Side-chain swaps in a nanobody against an Azospirillum DUF2076 protein

The target was a DUF2076 domain-containing protein from Azospirillum, possibly just one domain of it: MDQTERQIIDDLFAKLRQAEAQSGPRDPQAEAHIRDTIARQPGAPYLMAQAIVMLEQALAVSQNQNQELERQLQERPAAAAGGGGIFGGLFGGGAATE

The starting binder was a nanobody (VHH): QVQLQESGGGLVQPGGSLRLSCAASGSISGGLLNGWYRQPPGKQREWVATIISPTYKLYADSVKGRFAISRDNAKNTVYLQMNDLKPEDTAVYYCNAWEGFENSWGQGTQVTVSS

Here is the predicted structure of the unmutated complex.
């Protein structure tokens, strides 16, 4: 695992910590079922993290059909902070060619 | 280090079909996740389809019911079957793979739908 992969994982879990801090009570039955399911499939958290990251990329690329979002990203880095993960994850490799 | 090579693009009439292939090479230990994207002329790249497993596939609304993503693990190849093609499907189509948390892209294959 290189430093780029570590950062991707760390960024994902930072987002999840924020979501947990701002969320209300969880459904105890769902939480227990998820815990038990993970116990029977210990590799599931890895696969869930991979799927989330890939689906975030797919979503960010799909939202770029909204031309206004790209224009907003170009105006201010701080104004694009909510979209920063979207932009950084999808265009990091491609943007290097400009 | 996964390397991806797309093929199967070409010129096709509206209503026609094409099947794109994306062959992966190199050591693949975590390359479970593949996607297809496309970049229409003068537009930004857009998502087309994702395959997480044989029973977990996702499609952009614009291609649902017309496109089908699949994977042949023995050949390390992902496919995009494109049916009922329309002029708006004209684009360079890119294959994508996630091995672990590293993202790889192919070079793209041109699909042109024109009468």
């Amino acid at each position: 695992m290189d430093q780029t992969e570590r950062q991707i994982i760390d960024d994902l879990f930072a987002k999840l910590r924020q979501a947990e801090a701002q969320s209300g009570p969880r459904d105890p039955q769902a939480e227990a079922h998820i815990r038990d399911t993970i116990a029977r499939q210990p590799g599931a958290p890895y696969l869930m993290a991979q799927a989330i990251v890939m689906l975030e990329q797919a979503l960010a690329v799909s939202q770029n059909q909204n031309q206004e979002l790209e224009r907003q990203l170009q105006e201010r880095p701080a104004a694009a902070a909510g979209g920063g993960g979207i932009f950084g994850g999808l265009f990091g490799g491609g943007a290097a060619t400009e | 280090q996964v390397q991806l090579q797309e093929s199967g693009g070409g010129l096709v009439q509206p209503g026609g079909s094409l099947r794109l292939s994306c062959a992966a090479s190199g050591s693949i230990s975590g390359g479970l996740l593949n996607g297809w994207y496309r970049q229409p002329p003068g537009k930004q790249r857009e998502w087309v389809a994702t395959i997480i497993s044989p029973t977990y596939k996702l499609y952009a609304d614009s291609v649902k019911g017309r496109f089908a993503i699949s994977r042949d693990n023995a050949k390390n190849t992902v496919y995009l079957q494109m049916n009922d093609l329309k002029p708006e499907d004209t684009a360079v189509y890119y294959c994508n793979a996630w091995e672990g948390f590293e993202n790889s892209w192919g070079q793209g294959t041109q699909v042109t739908v024109s009468s």

The modelled site lay mainly along the target's helical stretch from Tyr46 to Gln65. The nanobody's framework met the end around Val61, CDR1 and CDR2 covered the middle around Met54, and CDR3 reached across to the target's N-terminal helix. Residues are numbered sequentially along each chain, not by an antibody scheme. Every structure and outcome here was computed, and nothing was measured at the bench.

1. The first candidate carried L32S, at a CDR1 leucine with no consistent target contact. It came out level in silico, so the starting sequence remained the working design. Serine found no partner either, although the binder shifted and its Trp98 lost a hydrogen bond to target Gln57.

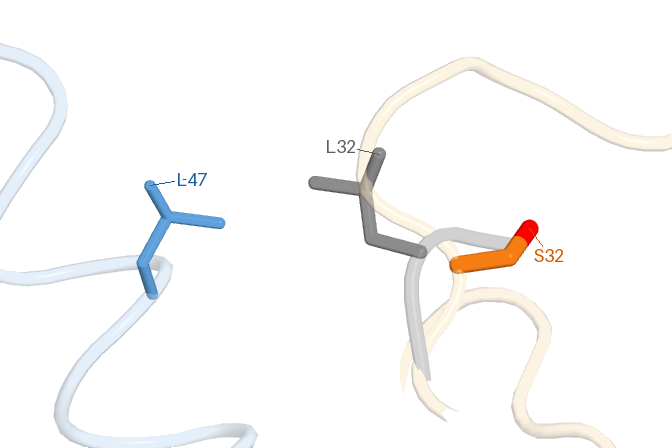
L32S near target Leu47, with the old side chain gray, the new one orange and target residues blue. Throughout, dashed lines are the polar contacts of just the one model drawn; the text counts only contacts that most of the models share.

2. F101Y added a hydroxyl to CDR3's Phe101, whose ring sat among target Glu5, Ile8, Ile9, Tyr46, Ala49, Gln50 and Val53 while its backbone hydrogen-bonded to Glu5. The candidate was a far poorer predicted binder and was dropped. It could not be placed reliably, perhaps because this largely nonpolar pocket cannot accommodate a hydroxyl.

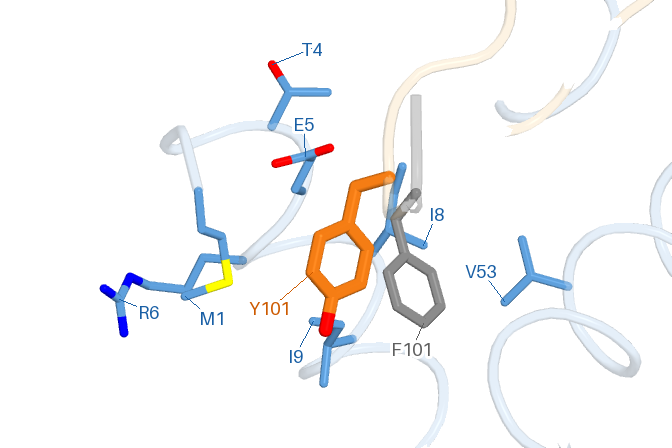
F101Y laid onto the earlier pose, with target residues including Glu5, Ile8, Ile9 and Val53.

3. In CDR1, L33Y replaced a leucine resting against target Gln50 and Met54. The swap was computed to be unfavorable and was not kept. The binder's position became uncertain; a rigid, bulky ring may fit poorly so close to the helix.

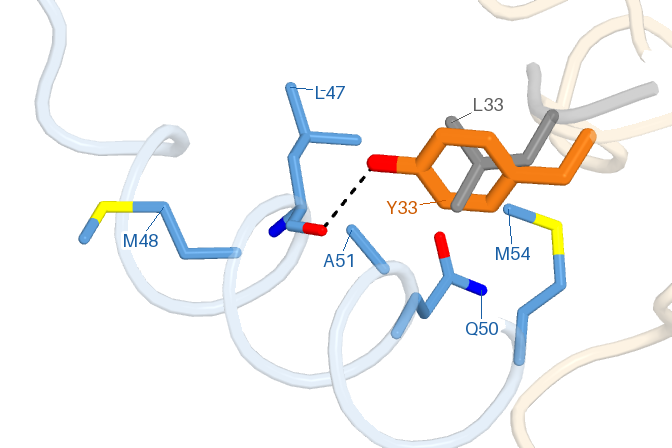
L33Y beside target Leu47, Met48, Gln50, Ala51 and Met54.

4. F101M exchanged the CDR3 ring lodged between target Ile8, Ile9 and Val53 for a flexible, nonpolar chain. This candidate underperformed in silico, and phenylalanine stayed. No dependable binding mode emerged, suggesting that the pocket needs shape as well as hydrophobicity.

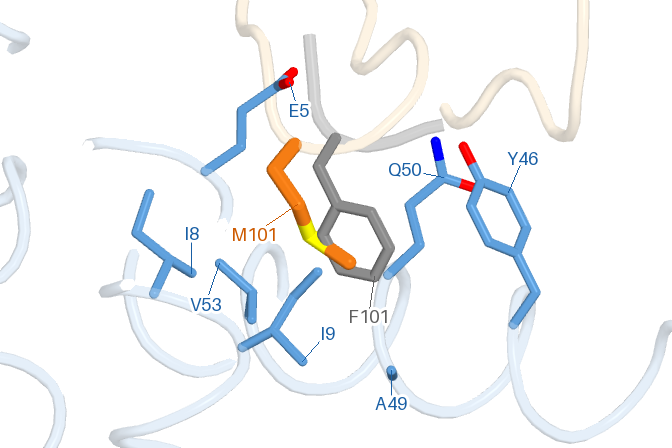
F101M among target Glu5, Ile8, Ile9, Tyr46, Ala49, Gln50 and Val53.

5. F101K put a positive charge in place of the same ring, which touched acidic target Glu5 as well as the nonpolar pocket. It was computed to be strongly unfavorable and was discarded. Its placement was unresolved, but the cost of burying a charge probably outweighed any attraction to Glu5.

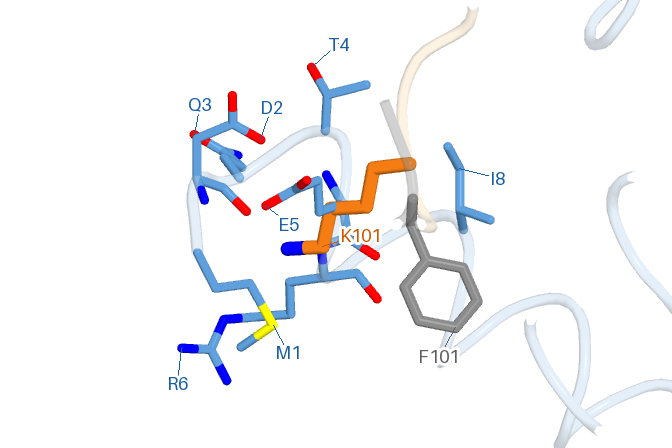
F101K laid onto the earlier pose, with target residues including Asp2, Glu5 and Ile8.

6. E102K reversed the charge of the next CDR3 residue, a glutamate that lay against target Glu5 and near Asp2. The result was a better predicted binder and became the working design. Lys102 still touched Glu5, although binder Trp98 lost its hydrogen bond to target Gln57. Relief of repulsion between acidic side chains is the likely explanation.

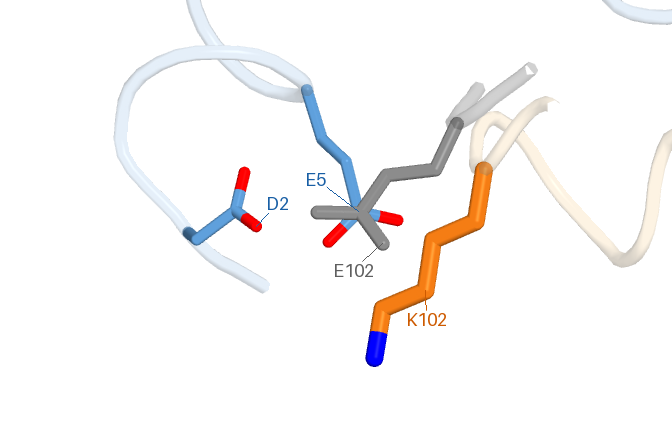
E102K with target Asp2 and Glu5.

7. Y56F removed the hydroxyl from a CDR2 tyrosine that only grazed target Leu55. Predicted binding hardly moved, and the swap was left out. Phe56 made no lasting contact, consistent with a peripheral position. In the framework, Trp47 picked up target Val61, while Glu46 lost its hydrogen bond to target Gln65.

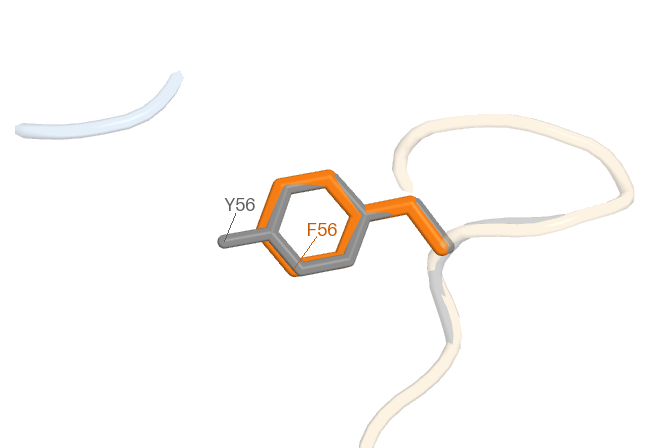
Y56F, with the old binder laid onto the new pose and no target residue close enough to draw.

8. T50N gave CDR2 an amide where a threonine had leaned on target Met54. This candidate outperformed the working design in silico and was carried forward, with Lys102 retained. Asn50 kept the Met54 contact, and binder Ile52 came off target Leu55. These contacts do not explain the gain.

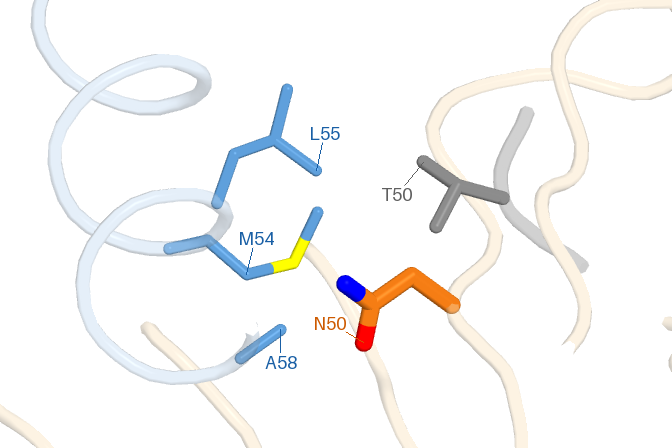
T50N facing target Met54, Leu55 and Ala58.

9. L58I moved the branch point of a CDR2 side chain lying against target Leu55. The swap was computed to be neutral, so leucine stayed. Isoleucine made the same contact, suggesting that either nonpolar shape serves there.

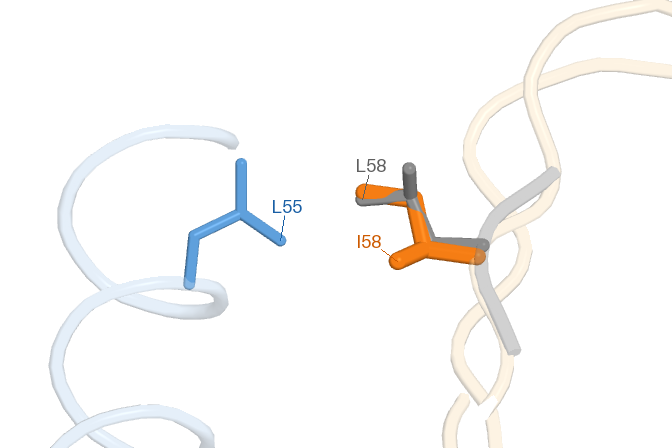
L58I next to target Leu55.

10. K102R altered the CDR3 lysine, which in the working design now both touched target Glu5 and formed a salt bridge with it. The two versions performed alike in silico, and lysine was retained. Arginine bridged to both Asp2 and Glu5 on the target, so removing the original repulsion may have mattered more than adding ion pairs.

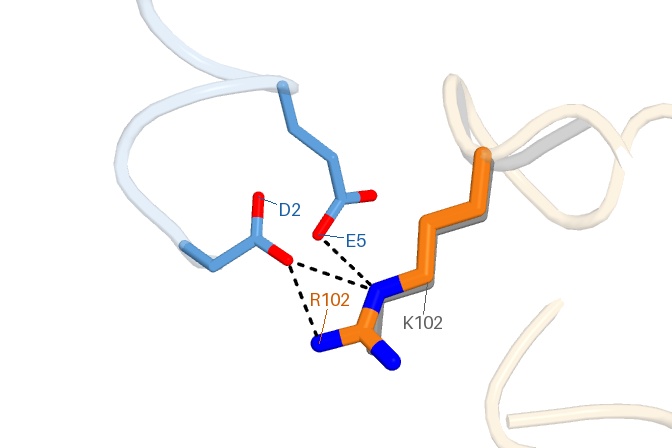
K102R with target Asp2 and Glu5.

11. G100L added a side chain to the CDR3 glycine whose backbone hydrogen-bonded to target Gln50. It gave a poorer predicted binder and was set aside. Leu100 kept that bond and reached target Tyr46. Binder Phe101 regained a backbone bond to target Glu5, but binder Trp98 lost one to Gln50. The loop may need glycine's small size or backbone freedom more than extra packing.

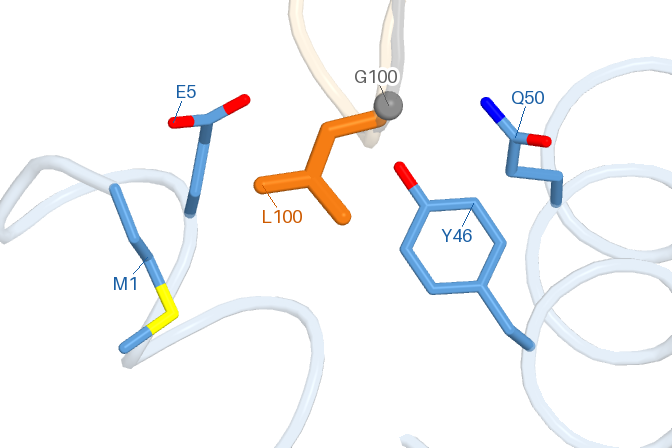
G100L near target Met1, Glu5, Tyr46 and Gln50.

12. I51L changed a CDR2 isoleucine at the fringe of target Met54. There was no appreciable difference in silico, and the working design stood. Leucine's contact was just as marginal, which probably explains the indifference.

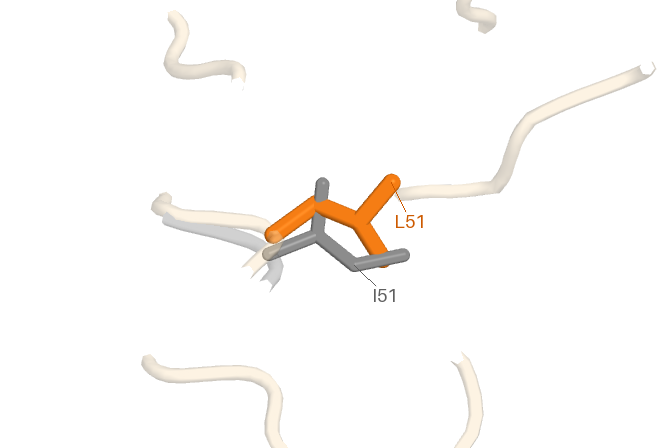
I51L, with no target residue near enough to be drawn.

13. In CDR1, N34M put a longer, nonpolar chain where asparagine had brushed target Met54. The swap was computed to be favorable and joined the working design. Met34 itself still scarcely reached the target. Binder Phe101 recovered its backbone bond to target Glu5, while binder Leu33 left target Ala51 and binder Trp98 lost its backbone bond to target Gln50. An indirect effect on loop seating is plausible, though the contacts do not settle it.

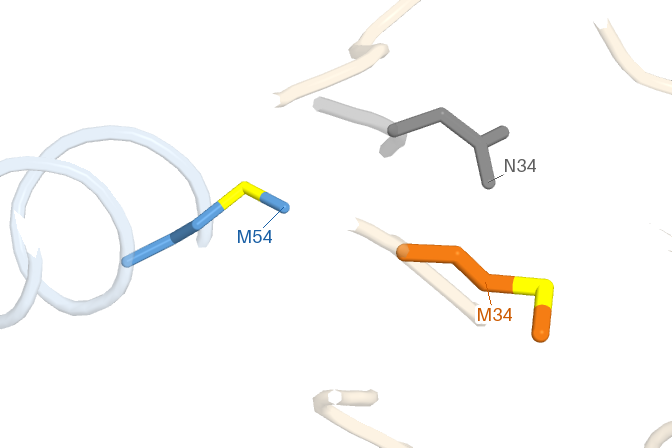
N34M beside target Met54.

14. Y59V shrank a CDR2 tyrosine that had no regular partner on the target. The candidate was a comparable predicted binder and was not adopted. Valine also stayed clear of the interface, and although binder Ile52 returned to target Leu55, that contact apparently counted for little.

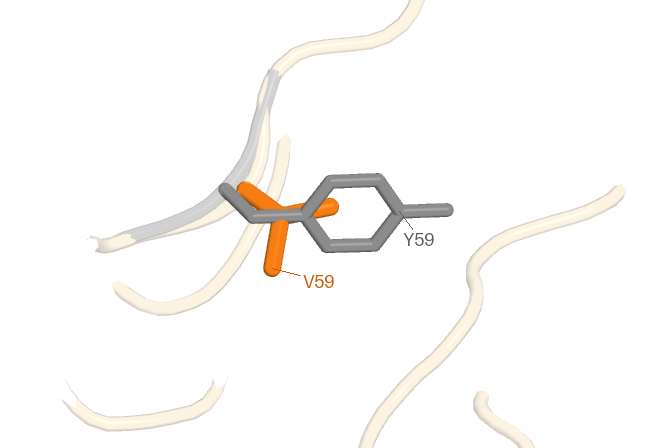
Y59V, with the old binder laid onto the new pose and no target residue within drawing range.

15. L33N placed a polar residue of similar size at the CDR1 leucine covering target Gln50 and Met54. It underperformed badly in silico and was rejected. Asn33 held only Met54, the binder shifted, and backbone bonds from its Gly31 to target Gln50 and its Phe101 to target Glu5 disappeared. Together with L33Y, this suggests a need for a medium-sized nonpolar side chain.

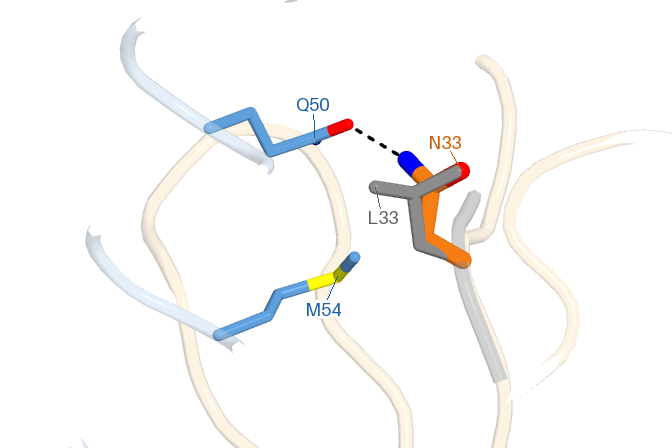
L33N with target Gln50 and Met54, the old binder laid onto the new pose.

16. F101H offered a smaller, polar ring in place of the CDR3 phenylalanine nestled against target Ile8, Ile9, Tyr46 and Val53. A much poorer predicted binder resulted, and it went no further. No trustworthy arrangement was found. Taken with tyrosine, methionine and lysine, histidine implies that the pocket prefers a side chain both aromatic and wholly nonpolar.

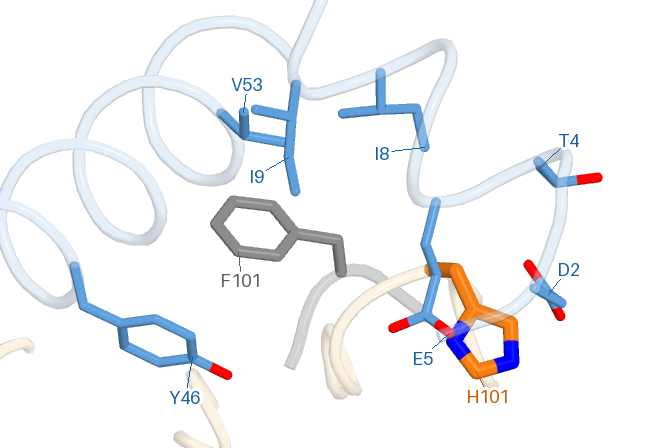
F101H laid onto the earlier pose, with target residues including Ile8, Ile9, Tyr46 and Val53.

17. E99D shortened a CDR3 glutamate that made only glancing contact with target Glu5 and Gln50. The swap was computed to be highly unfavorable, so glutamate remained. The complex could not be modelled with confidence, and the old contacts do not account for so large a loss. Glu99 may help shape the loop.

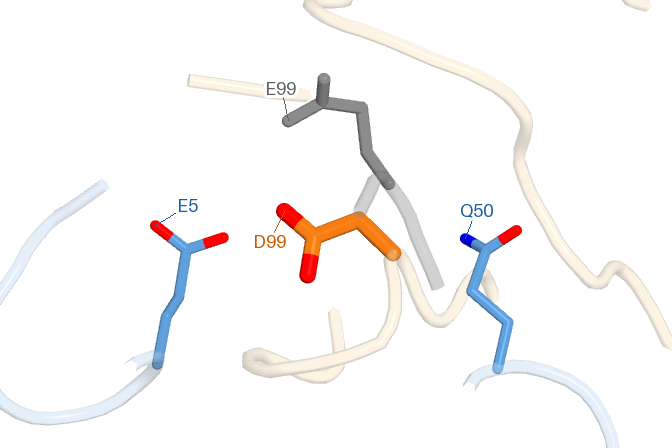
E99D laid onto the earlier pose, near target Glu5 and Gln50.

18. W98F reduced the CDR3 tryptophan lying across target Val53, Met54 and Gln57. The candidate underperformed by a wide margin in silico and was not kept. Phe98 touched target Gln50, Val53 and Met54 but not Gln57. Binder Tyr37 and Asn96 lost their hydrogen bonds to Gln57, and Tyr37 another to the backbone of target Ala58. New contacts from binder Leu33, Phe101 and Lys102 evidently did not compensate; the larger ring probably keeps the framework side of the interface in register.

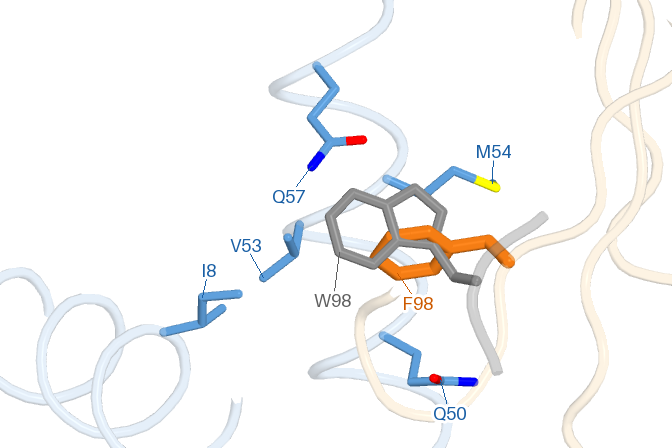
W98F among target Ile8, Gln50, Val53, Met54 and Gln57.

The best design combined N34M, T50N and E102K. It was a far better predicted binder than the start, with an interface modelled at moderate confidence.

Its sequence was: QVQLQESGGGLVQPGGSLRLSCAASGSISGGLLMGWYRQPPGKQREWVANIISPTYKLYADSVKGRFAISRDNAKNTVYLQMNDLKPEDTAVYYCNAWEGFKNSWGQGTQVTVSS

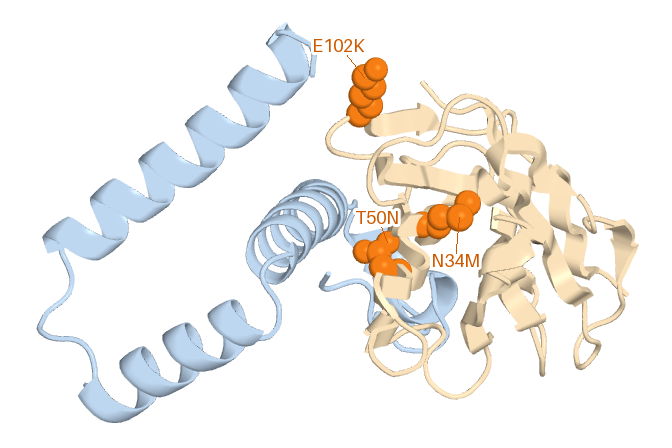
The final complex, with the target pale blue, the binder pale orange and the side chains changed by N34M, T50N and E102K as orange spheres.

Against this target, the predictions favor a nonpolar core: binder Phe101 in the pocket by target Ile8, Ile9 and Val53, a full-sized Trp98 across target Val53 to Gln57, and Leu33 on target Gln50 and Met54. They favor lysine or arginine at binder position 102, facing the target's acidic Asp2 and Glu5, and, for less clear reasons, binder Met34 and Asn50. Hydrogen bonds from binder Tyr37, Asn96 and Asn103 to target Gln57 complete the modelled core, though those positions were not varied. The predictions argue against replacing the binder's Phe101, shrinking Trp98, making Leu33 polar or bulky, shortening Glu99, putting leucine at Gly100, or leaving an acid at 102. The swaps tried at binder positions 32, 51, 56, 58 and 59 made little computed difference.